Student: The target is dihydroneopterin aldolase from Lecanorineae, an enzyme of folate synthesis, and the binder is a nanobody. Residues are numbered straight along each chain, not by an antibody scheme.
Target sequence: MPMDTISLRNFHMTAVIGPDAWNRPGKSQPILLTLKLLIDTTSAGTSDEIAHTFSYGQMCNDTTLLSDGHFRSIDELTTNLVGIALAKNWPGESLQISCVAPKALLRVEGGLGRDITLRKQWIESQTTRQQIWGWERHAWLVKKLKVACIIGVNPHERLEKQQVTINLEVVGAQGKDEEDGKEQNGEGKAPWATLVSRVCSVVERSEFQTLEALATLIARTCLEDFPIPQITVSTEKPSALTFVEGAGVEITRDRSFLNH
Starting nanobody: QVQLQESGGGLVQAGGSLRLSCAASGSTSDMNSAGWYRQAPGKEREFVATITESGFTNYADSVKGRFTISRDNAKNTVYLQMNSLKPEDTAVYYCAVTLETRGDTRYFTLYWGQGTQVTVSS

In silico complex, binder last:
Amino acid sequence: MPMDTISLRNFHMTAVIGPDAWNRPGKSQPILLTLKLLIDTTSAGTSDEIAHTFSYGQMCNDTTLLSDGHFRSIDELTTNLVGIALAKNWPGESLQISCVAPKALLRVEGGLGRDITLRKQWIESQTTRQQIWGWERHAWLVKKLKVACIIGVNPHERLEKQQVTINLEVVGAQGKDEEDGKEQNGEGKAPWATLVSRVCSVVERSEFQTLEALATLIARTCLEDFPIPQITVSTEKPSALTFVEGAGVEITRDRSFLNH
Amino acid sequence: QVQLQESGGGLVQAGGSLRLSCAASGSTSDMNSAGWYRQAPGKEREFVATITESGFTNYADSVKGRFTISRDNAKNTVYLQMNSLKPEDTAVYYCAVTLETRGDTRYFTLYWGQGTQVTVSS
Repeated sequence: MPMDTISLRNFHMTAVIGPDAWNRPGKSQPILLTLKLLIDTTSAGTSDEIAHTFSYGQMCNDTTLLSDGHFRSIDELTTNLVGIALAKNWPGESLQISCVAPKALLRVEGGLGRDITLRKQWIESQTTRQQIWGWERHAWLVKKLKVACIIGVNPHERLEKQQVTINLEVVGAQGKDEEDGKEQNGEGKAPWATLVSRVCSVVERSEFQTLEALATLIARTCLEDFPIPQITVSTEKPSALTFVEGAGVEITRDRSFLNH
Repeated sequence: QVQLQESGGGLVQAGGSLRLSCAASGSTSDMNSAGWYRQAPGKEREFVATITESGFTNYADSVKGRFTISRDNAKNTVYLQMNSLKPEDTAVYYCAVTLETRGDTRYFTLYWGQGTQVTVSS
């Protein structure tokens, strides 16, 4: 039987998570949290008894403990949420955390996102089996970066810049995080602000006919200039077609692509 | 293995103070977060306070302004200073520490102390 999902969508809070979009330290920003638990709900669904279900209100109350917190990063915020979930004995086989800071990056209308999936696992020690919560997947997201450039094959598209919407997803390896070795470089600049600035620079000067070529340039730039193992790039331009609002391409590349 | 040892509990009159300690020993990695929880007879375990690696603190509304959590990372010890104690603060107090292990596999492990009794008489 497939496992069920219990979720808390778009919990609103504020916190300090490092420098803001203007590189000012100590400034509180809005945070949106979406939490998903992979859990068996069969007992609660068949009995309609509160004793057989996990309270959504409890989850919300527990998450409120992070409000107005001061964290070094989104990662510290999310790992403290994990600590609370563990100490409060949240049920389930998997916890998915989506943390979005919508005001973290200039020109990025959807903000900076952090997605983490934890899965319950067992490890054996010399005397006992120990339950752990392992990182199954984690990603960073740059949501809706807006950049104007020449793009398209039509004559009118060669004459005027169009605002392209760019989404980036950087998936990290399990147990390895490109952020771990950079805590000493926290002089108030975020690595994502530098990446976004670099992407804007190359896109603004580009004149590609195809979104595929534009997405490829963005992927190559990110992989060449930053310690990123894999990136997914989505590019979308406004559509003139009556029945669609935008045309887009999504590609995924890892560092082996740089050998081509 | 990590072991947590709580101390500092006991009997105190209403209005008094106690200081709880939670010392972590054994093979410790990075202490990600630490906290205090309490359980009164016949009730579920409830959150009291937590402290992040960066030193940010959070408190349950029922103890805010009366309790102070702190940590000494050099000693791997977490403290709870409890002032202006009330009879409703009577409970077994548990230390909880979340450790993050990093390497080829990154994961979290939760450790609990054995608990220390706090009793506040009228």
What kind of evidence are we reading?

Tutor: Nothing here was measured at the bench; the structures and the effect of every mutation are computed.

Student: Then the first mutation is Phe56 to Ala, in CDR2. Phe56 packs against the target's His70. Would this be considered an affinity-maturing change?

Tutor: No, affinity is predicted to stay flat, so the starting design remains the incumbent. Ala56 rests on the target's Phe71 instead of His70. The small side chain still finds a nonpolar neighbour, which may be why so little changes.

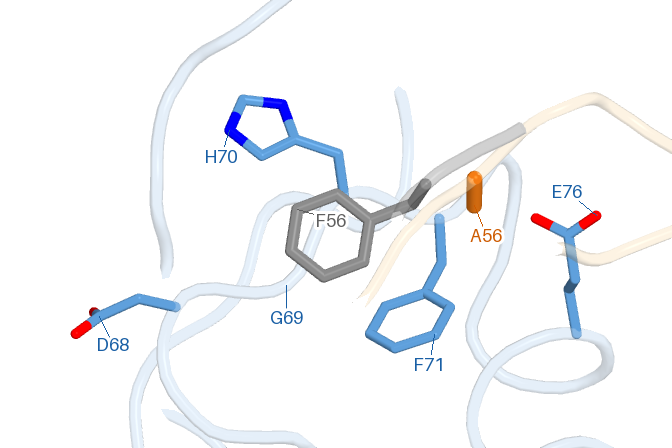
Phe56 to Ala, with the old side chain in gray, the new one in orange and target residues including His70 and Phe71 in blue. Dashes in these pictures mark polar contacts in a single prediction; only those that persist from model to model count as bonds in the text.

Student: Next, a double mutant: Ser54 to Asn in CDR2 and Arg106 to Lys in CDR3. Ser54 hydrogen-bonds to the target's Glu76 through both its side chain and its backbone. Arg106 packs on Trp135 and pairs with it backbone to backbone, though it sits near the like-charged Arg114. Assume both were introduced. Is binding to the target predicted to drop?

Tutor: Yes, it's predicted to drop, and the incumbent stays. Lys106 keeps both contacts with Trp135, while Asn54 loses its hydrogen bonds to Glu76 and leans on Arg72. The lost bonds are a likely cause, but the two mutations came together, so neither can be blamed for certain.

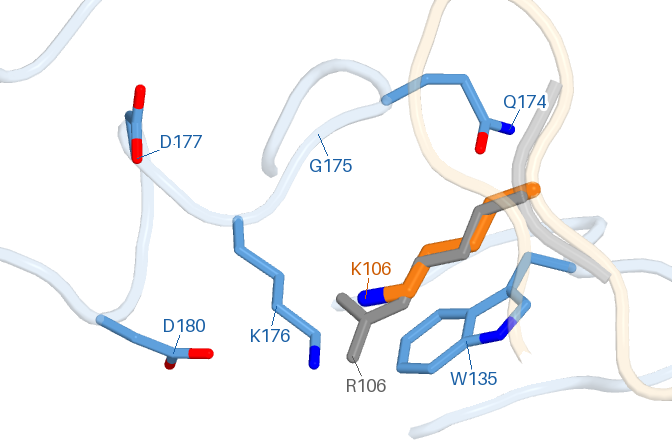
Arg106 to Lys, shown with target residues including Trp135, Gln174 and Asp180.

Student: Now Asn32 to Val, in CDR1. Asn32 makes only slight contact with the target's Thr79. Could you be kind and say whether the binder is then predicted to attach to the target better than before?

Tutor: Yes, it's predicted to attach better, and this mutant becomes the incumbent. Val32 packs properly against Thr79. A plausible reason is that a nonpolar side chain suits this spot better than a polar amide that was forming no hydrogen bond there.

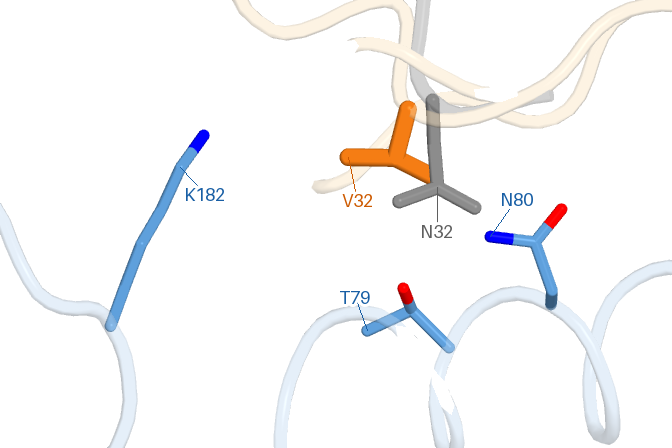
Asn32 to Val, shown with the target's Thr79, Asn80 and Lys182.

Student: With Val32 in place, the neighbouring Ser33 goes to Leu. Ser33 just grazes the target's Asn80 and Gly83. Any predicted binding benefit?

Tutor: No benefit, no harm, by the prediction; Ser33 stays. Leu33 does pack on Gly83, and Phe56 picks up a contact with Phe71. Glu53 also no longer sits close to the like-charged Glu76. These look like gains, yet the ranking barely moves, and the contacts don't say why.

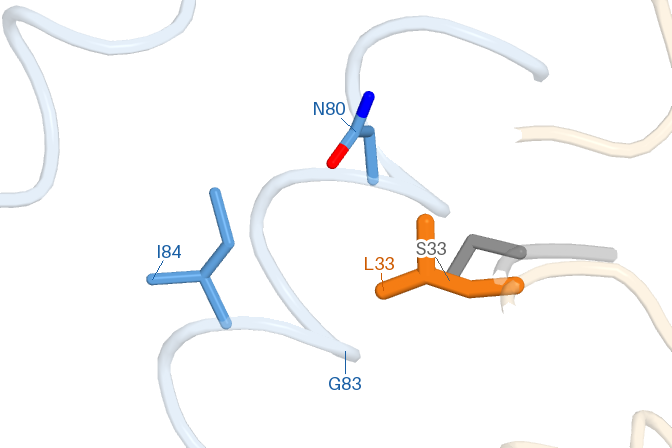
Ser33 to Leu, shown with the target's Asn80, Gly83 and Ile84.

Student: In CDR3, Gly103 to Tyr. Gly103 lies lightly against the target's Gly175 and Lys176. Is this variant predicted to be a stronger binder than the running best?

Tutor: No, it's predicted to be weaker, and Gly103 is kept. For all its size, Tyr103 touches the same two residues no more firmly than glycine did. Elsewhere, Thr98 stops packing on Gly83. The bulky ring may simply be hard to accommodate, but the contacts don't settle it.

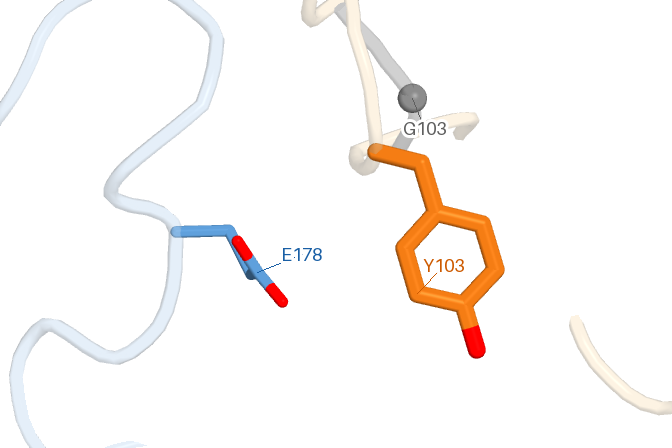
Gly103 to Tyr, shown with the target's Glu178.

Student: Tyr107 to Asp, also in CDR3. Tyr107 packs on two target isoleucines, Ile123 and Ile132. Is the binder predicted to be improved?

Tutor: It appears not; binding is predicted to worsen, and the incumbent holds. Asp107 keeps only Ile132, and in CDR2 Asn58 loses a side-chain hydrogen bond to the backbone of Leu65. This is a single mutation, so the inference is fairly direct: a charged side chain is a poor match for a greasy isoleucine pair.

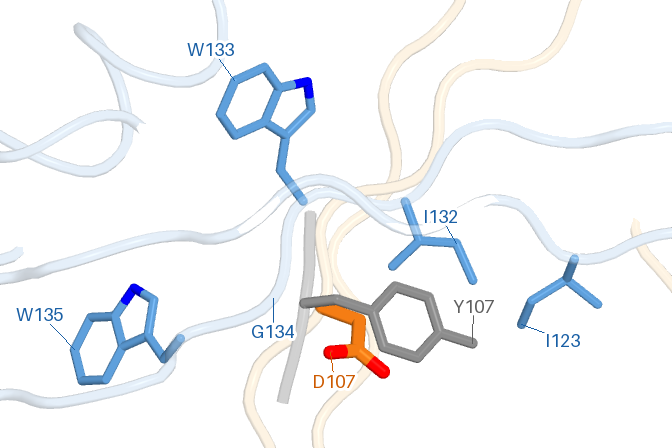
Tyr107 to Asp, shown with target residues including Ile123, Ile132 and Trp135.

Student: What about a nonpolar replacement there? This mutant has Tyr107 to Met, together with Ser54 to Glu. In the incumbent, Ser54 touches the target's Arg72 and hydrogen-bonds to Glu76 through side chain and backbone, while Tyr107 still covers Ile123 and Ile132. Would the pair be considered affinity-maturing?

Tutor: No, it's predicted to erode affinity, and by a large margin, so neither is kept. Glu54 gains a salt bridge with Arg72, but it gives up the hydrogen bonds to Glu76 and places a second negative charge beside it. Met107 reaches Ile132 only. Charge repulsion at Glu76 probably contributes, though the pair can't be separated.

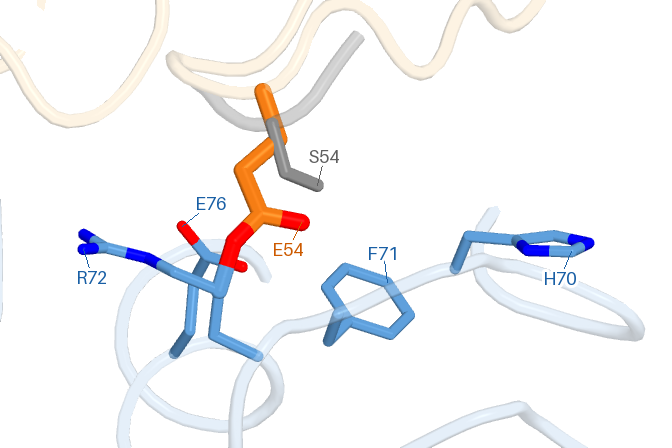
Ser54 to Glu, shown with the target's His70, Phe71, Arg72 and Glu76.

Student: Another CDR3 pair: Thr105 to Arg and Phe108 to Tyr. Thr105 has only a faint contact with the target's Gly175. Phe108 is packed among Thr79, Val82, Leu118 and Trp135, with a backbone-to-backbone hydrogen bond to Trp133. Assume both were introduced. Is binding predicted to drop?

Tutor: No, it's predicted to rise, and this double mutant is the new incumbent. Tyr108 keeps every contact Phe108 had and adds a hydrogen bond to Thr79. Arg105 forms one with Gln121, and Thr52 now packs on Glu76. The extra polar contacts are a reasonable explanation, but how the credit divides is unknown.

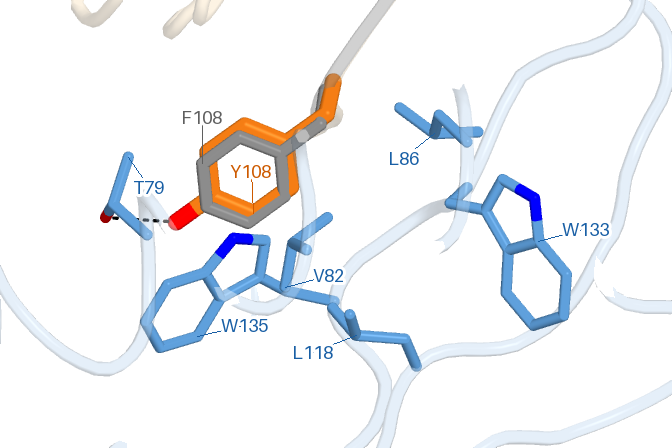
Phe108 to Tyr, shown with target residues including Thr79, Val82, Leu118 and Trp135.

Student: Position 108 again, now Tyr to His, paired with Ser54 to Gly. Tyr108 has the contacts you just described, and Ser54 still bonds to the target's Glu76. Could you say whether the binder is predicted to attach better than before?

Tutor: No, it's predicted to attach much less well, and the incumbent stays. The model finds no placement it can trust, so there are no new contacts to read. Histidine is smaller and more polar than tyrosine, and glycine has no side chain to bond with Glu76. Either loss could matter.

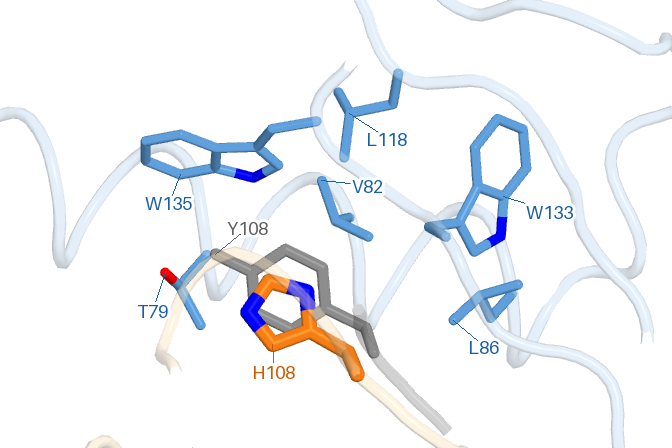
Tyr108 to His, shown with target residues including Thr79, Val82, Leu118 and Trp135.

Student: Tyr107 to Ala with Tyr111 to His, both in CDR3. Tyr107 covers the target's two isoleucines; Tyr111 packs on Gln130 and hydrogen-bonds to it. Any predicted benefit?

Tutor: None. The pair is a predicted liability, and both tyrosines stay. Ala107 leaves Ile123 and Ile132 and only skims Trp133, Gly134 and Trp135. His111 keeps the hydrogen bond to Gln130 but not the packing. Arg102 gains a hydrogen bond to the backbone of Glu178, while Thr52 loses Phe71. Lost nonpolar cover at 107 is the likelier reason, though not an isolated one.

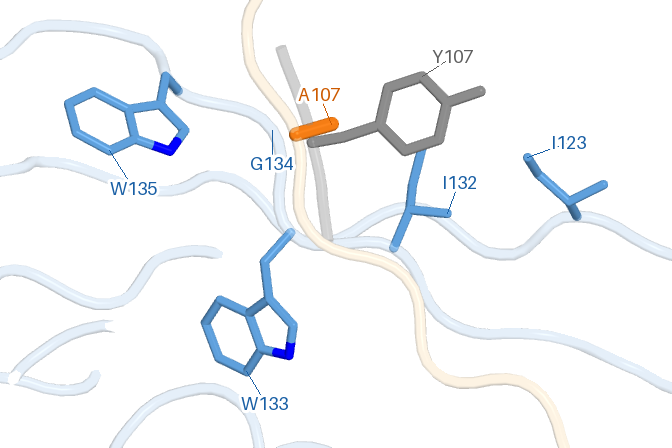
Tyr107 to Ala, shown with target residues including Ile123, Ile132 and Trp135.

Student: Would a larger ring suit position 108? Here Tyr108 becomes Trp, and Phe56 becomes Asn. Phe56 now packs on the target's His70 and Phe71. Is the variant predicted to be stronger than the running best?

Tutor: No, it's predicted to be far weaker, so the incumbent is unchanged. Trp108 keeps the packing and the backbone bond to Trp133 but loses the hydrogen bond to Thr79. Asn56 only brushes its surroundings, and Arg102 loses its salt bridge with Asp180. Swapping an aromatic ring for a polar side chain at 56 may hurt, as may the bulk at 108; the data don't separate them.

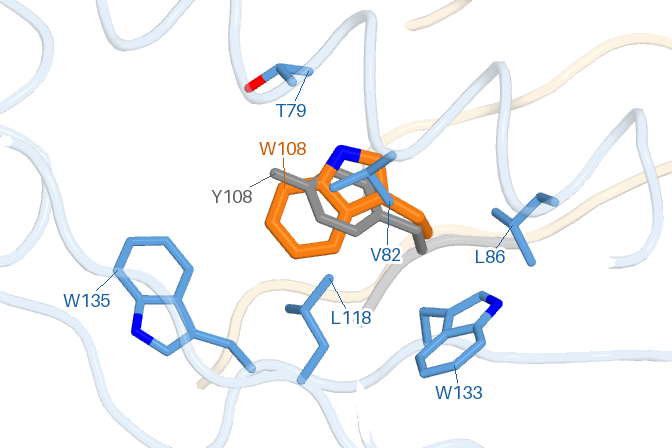
Tyr108 to Trp, shown with target residues including Thr79, Val82, Leu118 and Trp135.

Student: Back to CDR2, with Asn58 to Asp. Asn58 touches the target's Leu65 only lightly. Is the binder predicted to be improved?

Tutor: It appears so, and Asp58 joins the incumbent. It forms a salt bridge with Lys88 and packs on Leu65, despite sitting near the like-charged Asp62. The whole pose shifts as well: Ser33 now packs on Gly83 and hydrogen-bonds to its backbone, while Phe47 leaves Leu65 and Thr52 leaves Phe71. Opposite charges meeting at Lys88 are the simplest explanation.

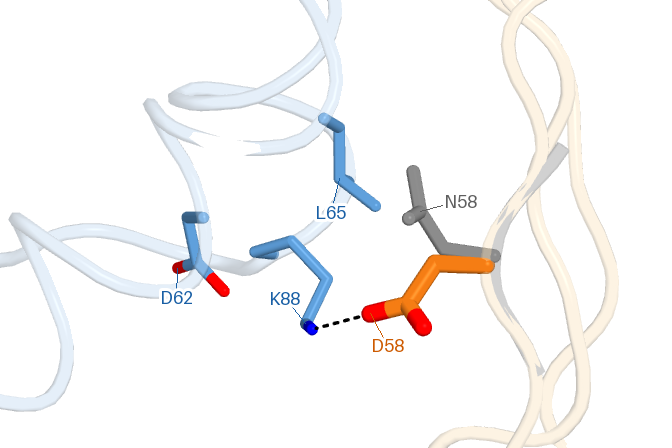
Asn58 to Asp, with the old binder laid onto the new pose and the target's Asp62, Leu65 and Lys88 drawn.

Student: In that new pose, Thr50 in CDR2 packs on the target's Ala87. Would Thr50 to Ile be considered an affinity-maturing change?

Tutor: No, affinity is predicted to stay flat, and Thr50 remains. Ile50 spreads over Ile84, Ala87 and Lys88, and Asp58 also packs on Lys88. More nonpolar contact doesn't lift the prediction here, and the contacts don't show why.

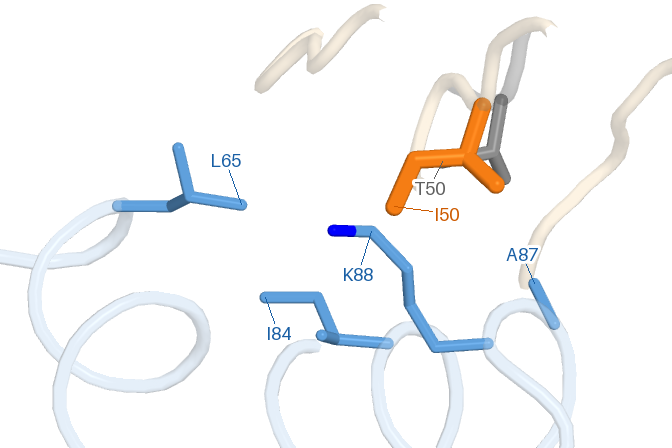
Thr50 to Ile, shown with the target's Leu65, Ile84, Ala87 and Lys88.

Student: Tyr108 to Gln with Thr109 to Arg, in CDR3. Since the shift, Tyr108 packs on the target's Val82, Leu86, Leu118 and Trp135, hydrogen-bonds to Trp135, and keeps its backbone bond to Trp133. Thr109 packs on Gln130 and Ile132. Assume both were introduced. Is binding predicted to drop?

Tutor: Yes, it's predicted to drop sharply, and the incumbent stands. Again the model offers no dependable pose. A polar, non-aromatic side chain is a poor stand-in for tyrosine among those nonpolar residues, but the arginine may share the blame.

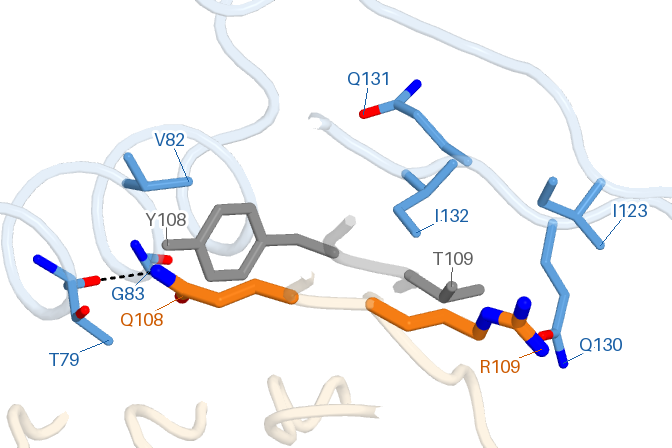
Tyr108 to Gln and Thr109 to Arg, shown with target residues including Thr79, Val82, Gln130 and Ile132.

Student: Then Tyr108 back to Phe, along with Asp30 to Glu in CDR1. Asp30 has no steady contact with the target. Is the binder predicted to attach better than before?

Tutor: No, about as before, so Tyr108 and Asp30 stay. Phe108 keeps the packing and the backbone bond to Trp133, losing only the side-chain hydrogen bond to Trp135. Phe56 also loses Asn80. Glu30 still touches nothing steadily. The ring seems to matter more here than the hydroxyl.

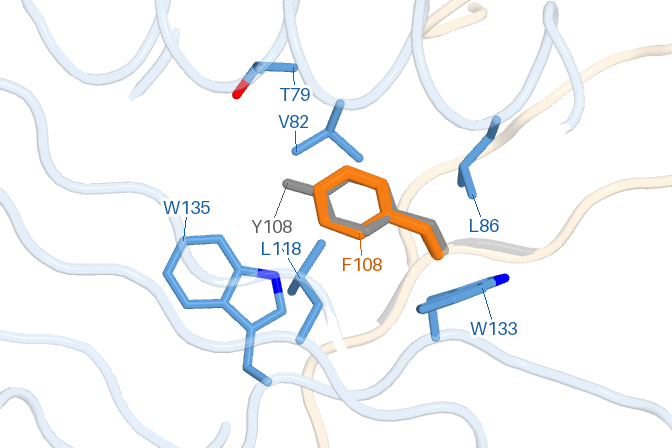
Tyr108 to Phe, shown with target residues including Val82, Leu86, Leu118 and Trp135.

Student: Last, Tyr108 to Ser with Ser54 to Lys. Ser54 now hydrogen-bonds to the target's Glu76 and Asn80 through its side chain, and to Asn80 through its backbone. Any predicted binding benefit?

Tutor: None. It's a severe predicted liability, and the incumbent survives. Lys54 actually does well, with a salt bridge to Glu76 and packing on Phe71, Glu76 and Asn80. Ser108 keeps only the backbone bond to Trp133, and Arg102 loses its salt bridge with Asp180. Losing the aromatic ring is the likely main cause, though the mutations came together.

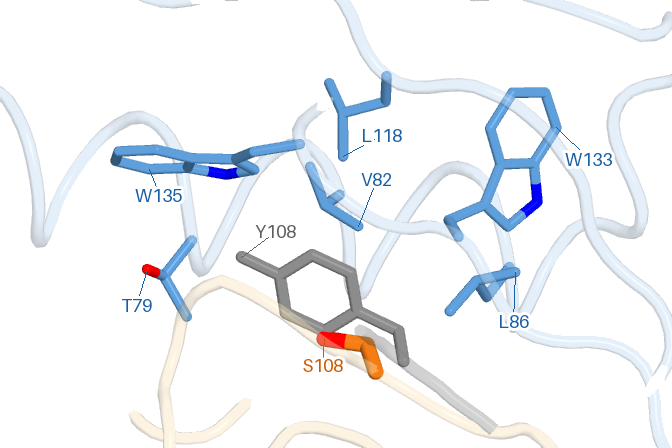
Tyr108 to Ser, shown with target residues including Val82, Leu86, Leu118 and Trp135.

Student: So which design ends up best?

Tutor: The incumbent carrying Val32, Asp58, Arg105 and Tyr108, predicted to bind far better than the start.
Final nanobody: QVQLQESGGGLVQAGGSLRLSCAASGSTSDMVSAGWYRQAPGKEREFVATITESGFTDYADSVKGRFTISRDNAKNTVYLQMNSLKPEDTAVYYCAVTLETRGDRRYYTLYWGQGTQVTVSS

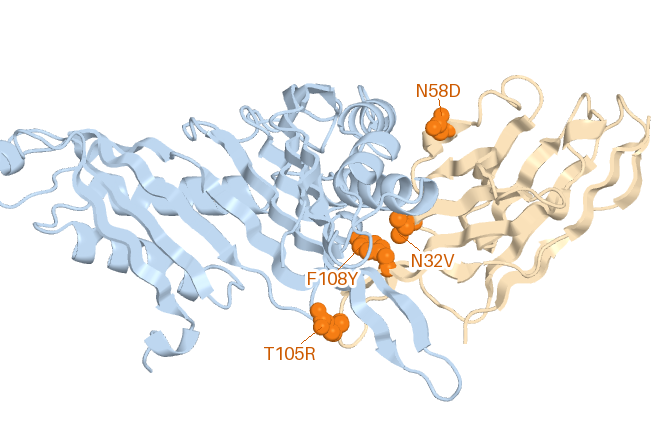
The whole final complex, target in pale blue and binder in pale orange, with the side chains that differ from the start as orange spheres.

Student: What does this target want from a binder, then?

Tutor: The predictions favor an aromatic anchor at 108, set among the target's Val82, Leu86, Leu118 and Trp135. Phe and Tyr rank alike in the final pose, whereas His, Gln, Ser and Trp all came with large losses, each alongside a second mutation. Beside it, Tyr107 should keep covering Ile123 and Ile132: Asp is unfavorable by itself, and Ala and Met fared badly in pairs.

Student: And the other loops?

Tutor: In CDR1, a small nonpolar side chain at 32 suits Thr79. In CDR2, an acid at 58 suits Lys88, and Ser54 is best left alone: every mutant that changed it lost ground, though never by itself. Positions 33 and 50 tolerate larger nonpolar side chains without gain, and Phe56 tolerates Ala. In CDR3, keep Gly103 small, and keep Arg102 and Arg106 facing the acidic Glu179 and Asp180. Arg102 was never mutated, and Arg106 only in a pair, so that advice rests mostly on contacts. Arg105 arrived with Tyr108 and has no listed contact in the final pose, so its value remains open. Above all, avoid polar replacements in the nonpolar pocket around 107 and 108, and avoid adding negative charge beside Glu76.